Side-chain substitutions in a minibinder against a Vibrio DNA transformation protein

Target sequence: MRAALEVAKAERETQAQAKPDRLKDLPNLRLATERMLKKAGIDTVESLQTLGSVEAYKAVQRTHTAEVSLELLWALEGAIEGKHWSVIPQNRRDELLRHL

Starting binder, 90 residues: SMSPEELIRAAEEALERAESGDEEAIREALRVVREVLEEIEGSVSEEDEEVVRANPKIIRPVQLLREFESKVIKLEFSLDGLEYLLEKMA

Structure prediction before any mutation:
């Protein structure tokens, strides 16, 4: 039951953003996160999808003056997959961490 | 109305109270963080870089929001976390 609720939430969030022209319209991302991504040179949904979560995270690390938490990495992966970051399984998170 | 700094502090204090795990405190934190983000991000939208260039008197609010950017981003993640937590409690 919990897994089904998590899937339904993720599907609803994806449907609410059926026309995601902007990064902030993807799951897990909002206005301030979009602004940070744009400063790192990631300014379109297509560019994020092409670059992938790991390389996008690294780009932010190189350009952001404050420390960047791993919550961003999970948020970016979820945004690309159209899912809430909380449903990303641990084995997938471990795979992403190996590529940092 | 409150400044971005005062709004962020209010959200942070509500999040601190929610650390107890009390459901009512978690729901209050969700409400407060949503309201704070809507106020701050709406203000940023109104002070778009194009508008700032045309009207130098609004440069300072944009600079202040840039100064608090990391805190606002953390509030965005906290909001998503609170939503998830409450959904699991239901």
């Amino acid at each position: 039951m919990r897994a089904a609720l998590e899937v339904a939430k993720a599907e609803r969030e994806t449907q609410a953003q059926a026309k995601p022209d902007r990064l902030k319209d993807l799951p897990n991302l909002r206005l301030a996160t979009e602004r940070m991504l744009k400063k790192a040179g990631i300014d379109t949904v297509e560019s994020l999808q092409t670059l992938g979560s790991v390389e996008a995270y690294k780009a932010v690390q190189r350009t952001h003056t404050a420390e960047v938490s791993l919550e961003l990495l999970w948020a970016l992966e979820g945004a690309i997959e159209g899912k809430h970051w909380s449903v990303i399984p641990q084995n997938r998170r471990d795979e992403l961490l190996r590529h940092l | 109305s409150m400044s971005p700094e005062e709004l962020i502090r209010a959200a942070e204090e509500a999040l601190e109270r929610a650390e107890s795990g009390d459901e009512e405190a978690i729901r209050e934190a969700l409400r407060v963080v949503r309201e704070v983000l809507e106020e701050i991000e709406g203000s940023v939208s109104e002070e778009d870089e194009e508008v700032v260039r045309a009207n130098p008197k609004i440069i300072r609010p944009v600079q202040l929001l840039r100064e608090f950017e990391s805190k606002v981003i953390k509030l965005e993640f906290s909001l998503d976390g609170l939503e998830y937590l409450l959904e699991k409690m239901a």

The site was largely helical, with basic residues (target R30, R35 and K39) bordering nonpolar ones (target L31, A32, M36, L72 and A75). The binder met it mainly through helix 4, assisted by helix 2. All structures and binding effects were computed, not measured. Each variant was compared with the template, the best design up to that point, and substitutions always refer to the binder.

1. On this prediction, E76Y/F77I/Y84P would weaken binding, and no reliable pose emerged. In the template, E76 had hydrogen-bonded to the backbone of target L31, A32 and T33, F77 had rested against target E71, L72 and A75, and Y84 against target H84 and S86. Losing the carboxylate, losing the rings or placing proline in helix 4 could each have been responsible.

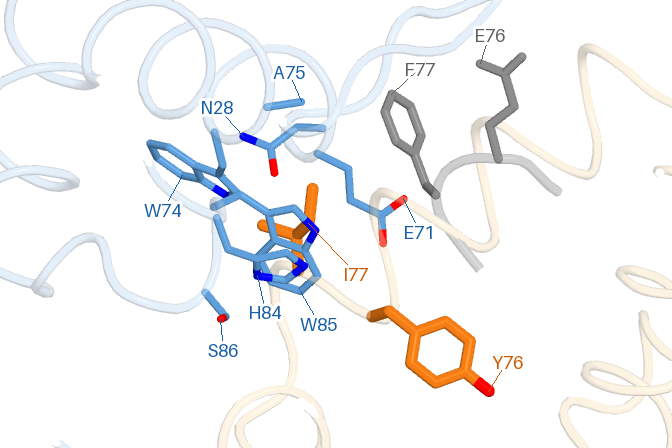
F77I and E76Y overlaid on the earlier pose near target E71, A75 and W85, with old side chains gray, new ones orange and target residues blue. Each close-up shows one of several predicted models, with close polar atoms joined by dashes; the discussion ignores those that don't recur across predictions.

2. Predicted binding after D80S/G81D was greatly improved. D80 had formed a salt bridge with target R30, whereas S80 hydrogen-bonded to target H84. G81 had only grazed target W85, but D81 lay against both H84 and W85. Binder E41 took up pairing with R30 as binder E83 released it. The small serine and added side chain probably fitted this aromatic patch better, and the variant became the template.

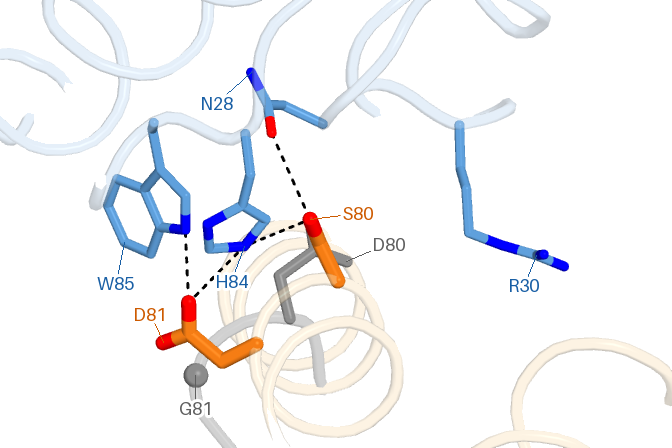
D80S and G81D beside target R30, H84 and W85.

3. Variant I73E/K74D/S80E had far lower predicted affinity than the template and no dependable pose. It put a charge where I73 had covered target A32 and M36, and a long side chain where S80 had bonded to target H84. K74 had lacked a stable partner. Burying a carboxylate on a nonpolar patch was one plausible cost.

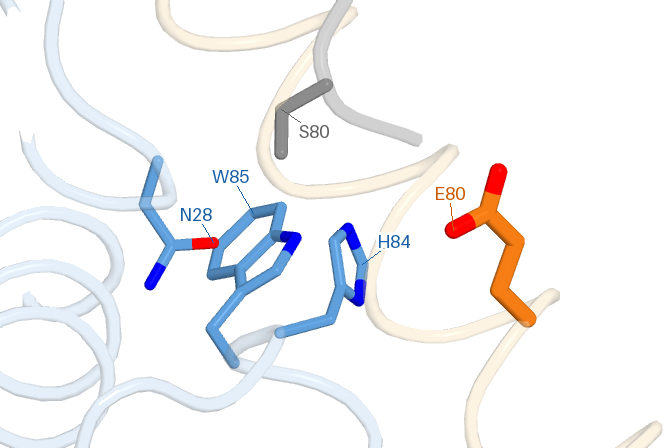
S80E overlaid on the earlier pose near target N28, H84 and W85.

4. Per the model, E49R/E69K/L79D probably lowered affinity sharply, leaving the pose unresolved. E69 had paired with target K39, and L79 had leaned on target R30, while E49 had no persistent contact. Two acid-to-base changes facing a basic site may have introduced repulsion, compounded by the lost leucine packing.

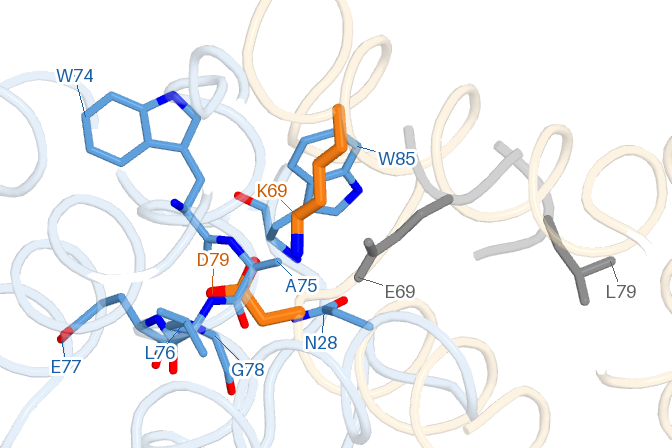
L79D and E69K overlaid on the earlier pose, with target N28, W74, A75 and W85.

5. On this prediction, E28S/V72I/S78G would strengthen binding, and it became the template. Positions 28 and 78 made no lasting target contact before or after. I72, like valine, sat on target A32, where its extra carbon may have improved the fit. Binder L65 also gained contact with target R35, and binder E69 a hydrogen bond to target H64.

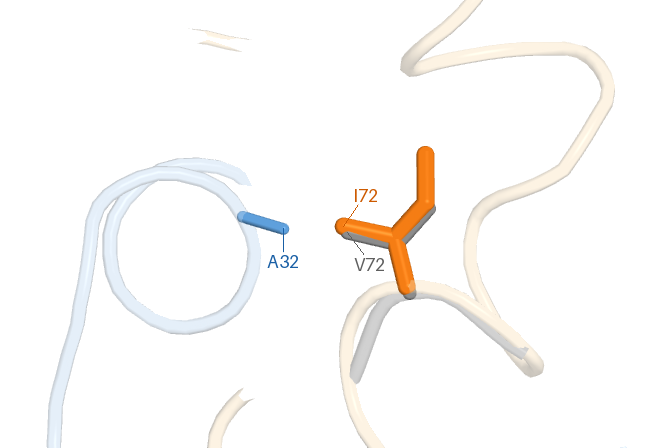
V72I beside target A32.

6. Computed binding after E41S/E69L/E76K was greatly reduced, with no trustworthy pose. E41 had paired with target R30, and E69 with target K39. E76 had bonded to the backbone at the start of a target helix and to the T33 hydroxyl. Exposed amide groups at such helix ends suit a carboxylate, which lysine cannot imitate, although all three lost acids may have mattered.

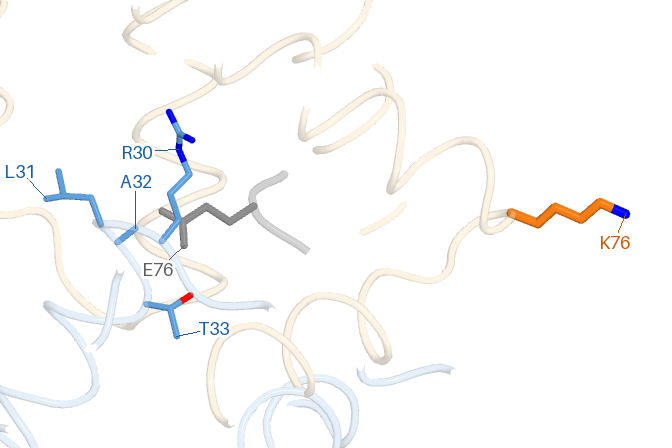
E76K overlaid on the earlier pose at target R30, L31, A32 and T33.

7. Variant E47D/R66M/I73T fell below the template in predicted affinity. Loop position 47 stayed clear of the target. R66M removed a positive charge near target R35 but made no stable contact in return. T73 still touched target A32, T33 and M36, though, being smaller and more polar than isoleucine, it probably covered them less well.

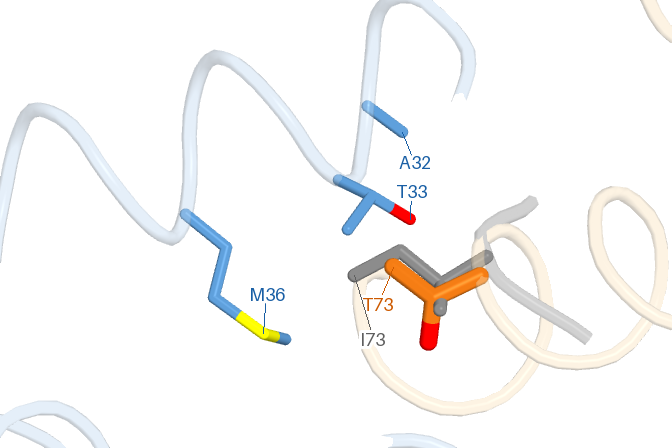
I73T against target A32, T33 and M36.

8. Per the model, L37Y/F77M/Y84F probably cut affinity substantially. Y37 in helix 2 kept its contact with target R30 and added a hydrogen bond to the target L31 backbone, while F84 retained the contacts with target H84 and V87. M77, however, reached target E71 and L72 but no longer A75, and binder E41 lost its bridge to R30. A flexible chain may have filled the space less well than the ring.

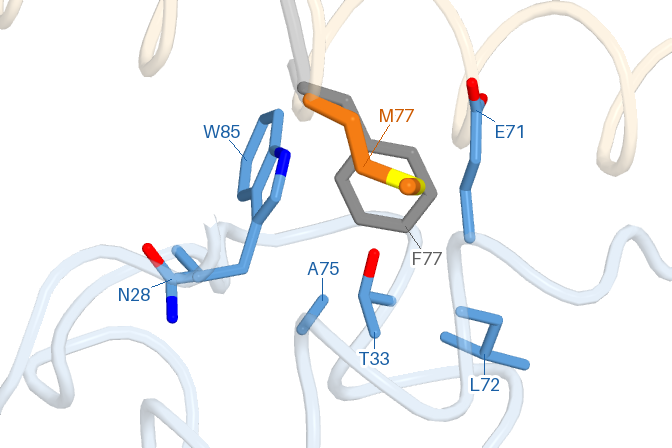
F77M among target E71, L72, A75 and W85.

9. On this prediction, E47I/E76L would make binding much weaker, and no pose was well defined. E47 had made no regular target contact, so suspicion fell on position 76. Leucine approaches glutamate in size, but its side chain cannot accept hydrogen bonds from target L31, A32 and T33.

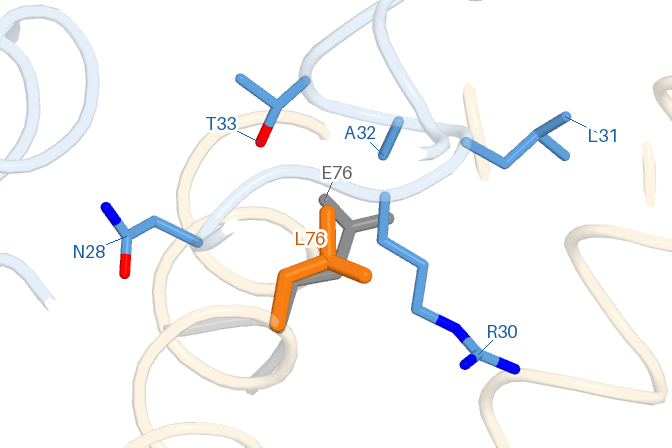
E76L overlaid on the earlier pose at target R30, L31, A32 and T33.

10. Predicted binding after E41M/S70N was essentially unchanged, and the template was kept. M41 gave up the salt bridge to target R30 but lay against target L31 and A32. Position 70, previously unengaged, hydrogen-bonded to target H64. Binder E83 and E46 paired with target R30 and R22, respectively, while binder L37 and I72 lost their packing. Gains and losses apparently balanced.

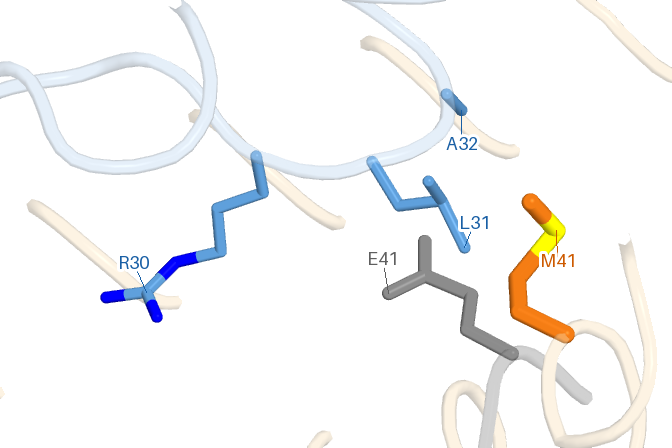
E41M beside target R30, L31 and A32.

11. Variant L37W/E69K/I73A lay far below the template in computed affinity and gave no credible pose. It added bulk where L37 had met target R30, reversed the charge facing target K39, and shortened the side chain covering target A32, T33 and M36. Crowding, repulsion and a cavity were all possible causes.

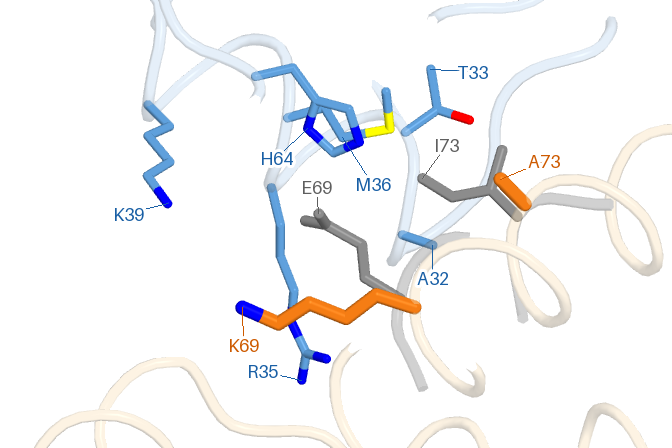
E69K and I73A near target A32, M36, K39 and H64.

12. Per the model, E47Y/F77Q/Y84D probably reduced affinity severely, and the pose was uncertain. Position 47 had been outside the interface. F77 had packed against target E71, L72 and A75, and Y84 against target H84 and V87. Smaller polar side chains presumably could not replace those broad ring surfaces.

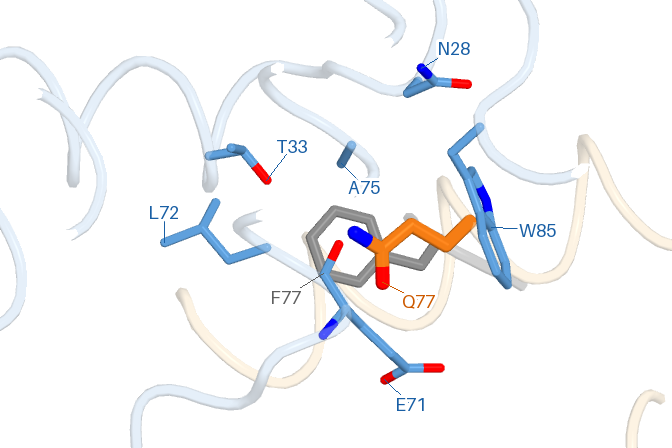
F77Q overlaid on the earlier pose among target E71, L72, A75 and W85.

13. On this prediction, L37R/L79K would weaken binding greatly, with no convincing pose. Both leucines had rested on target R30. Installing positive charges around that arginine most likely exchanged packing for repulsion.

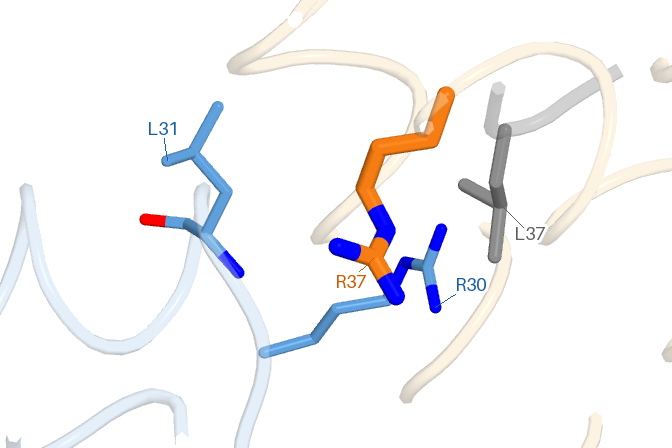
L37R overlaid on the earlier pose near target R30 and L31.

14. Modelled binding after L65V/I72V was reduced. L65 had packed against target L31 and R35, whereas the shorter V65 only brushed R35. V72 still met target A32, but binder L37 lost contact with target R30. Together with variant 5, this suggested that the patch preferred longer aliphatic side chains, although neither position was changed alone.

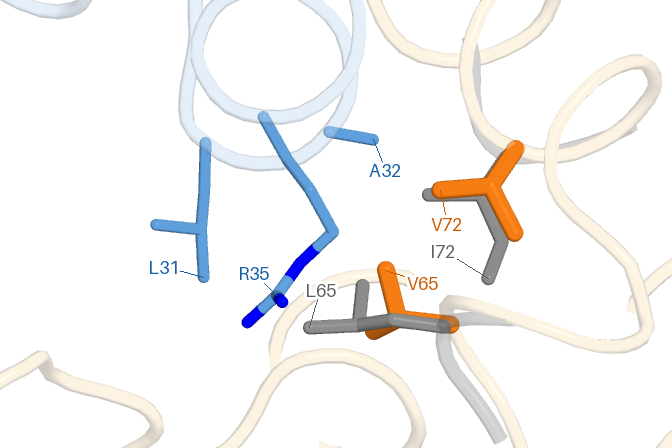
L65V and I72V beside target L31, A32 and R35.

15. Variant L7R/E35D/E69Q exceeded the template in predicted affinity and replaced it. Positions 7 and 35, in helices 1 and 2, remained out of steady contact. Q69 surrendered the salt bridge to target K39 and the hydrogen bond to target H64, only skimming target M36, K39 and T65. Binder F77 and S80 gained packing on target W85, and binder L65 on target A32. A small reseating may have helped, but the substituted residues' own contacts did not explain the gain.

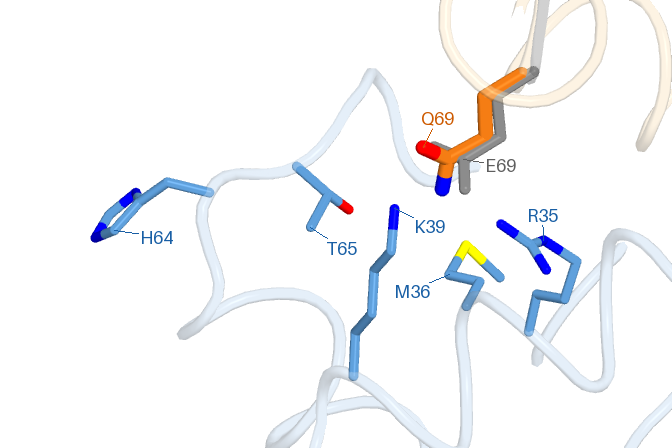
E69Q near target M36, K39, H64 and T65.

16. Per the model, E49K/K74E/E76K probably lowered affinity greatly, and no pose could be trusted. In this template, E49 in helix 3 had paired with target R35, and E76 had still capped the target helix at L31 to T33. Lysine could fill neither role. K74 had been unengaged, but an acid there may also have been disfavored by target E71.

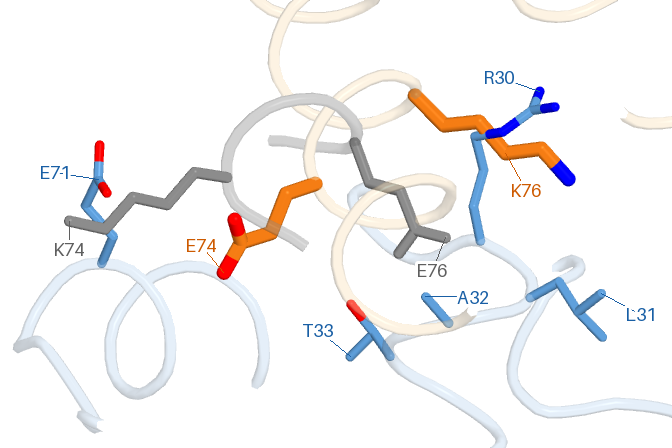
E76K and K74E overlaid on the earlier pose near target R30, L31, A32, T33 and E71.

17. On this prediction, E49D/F77Y would make binding much weaker. D49 preserved the salt bridge with target R35, and Y77 touched the same target E71, L72, A75 and W85 as phenylalanine. Binder L65 left target A32, while binder K74 gained a bridge to target E71. The contacts did not account for so large a loss, though burying the tyrosine hydroxyl was a possible cost.

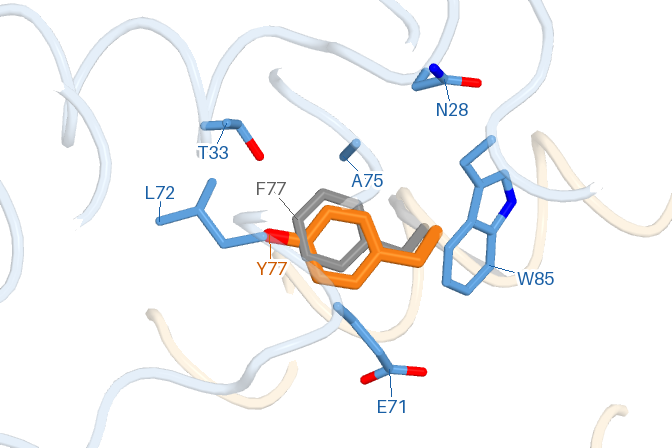
F77Y among target E71, L72, A75 and W85.

18. Computed binding after E49W/L65W/S70W was reduced. W65 added target L31 to the A32 and R35 contacts of leucine. W70 spread over target M36, V68, S69 and L72, where serine had scarcely reached target A66 and E67. However, W49 forfeited the bridge to target R35, and binder L37, V44 and I72 lost their packing. The large rings may have displaced an already fitted surface.

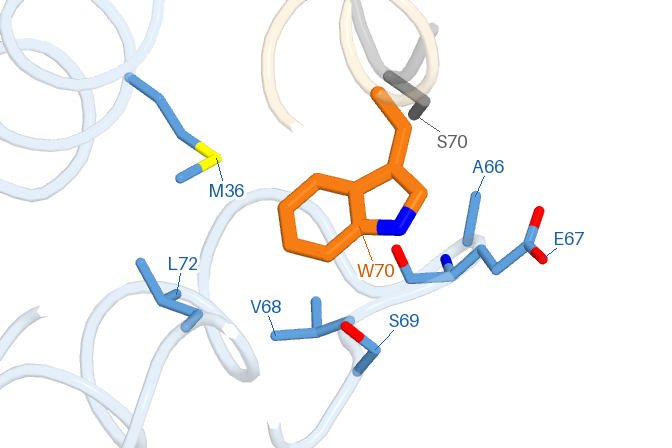
S70W near target M36, V68, S69 and L72.

The best design was variant 15, predicted to bind far more strongly than the starting binder, with a confidently modelled interface. It carried D80S/G81D, E28S/V72I/S78G and L7R/E35D/E69Q.

Final sequence: SMSPEERIRAAEEALERAESGDEEAIRSALRVVRDVLEEIEGSVSEEDEEVVRANPKIIRPVQLLREFQSKIIKLEFGLSDLEYLLEKMA

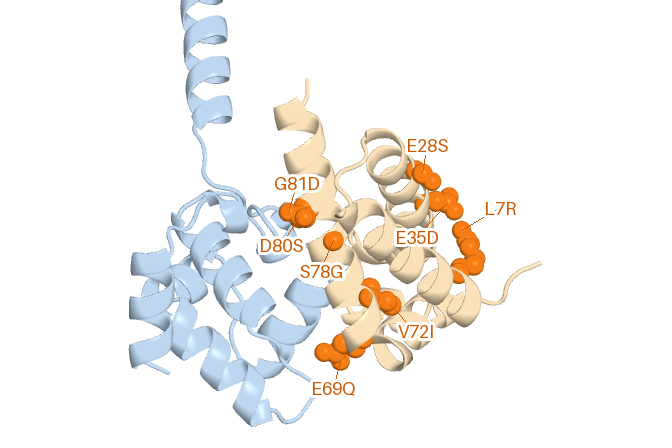
The whole final complex, with the target pale blue, the binder pale orange and side chains that differ from the start as orange spheres.

Because substitutions were always grouped, preferences at single positions remained inferences. The predictions favored a helix 4 that placed glutamate at 76 against the backbone of target L31 to T33, and phenylalanine at 77 against target L72, A75 and W85. Around these, they favored L65, I72 and I73 over the target A32 patch, and S80, D81 and Y84 along target H84, W85 and V87. Target R30 was best served by binder L37 and L79 with acids nearby (binder E38 and E41), and target R35 by binder E49. The salt bridges from positions 41 and 69 appeared dispensable, and neutral glutamine served at 69.

The predictions disfavored any tested replacement of E76 or F77, even tyrosine at 77. They also disfavored new positive charges facing target R30, R35 or K39, smaller or more polar side chains at 65 and 73, and added bulk that came at the expense of existing packing.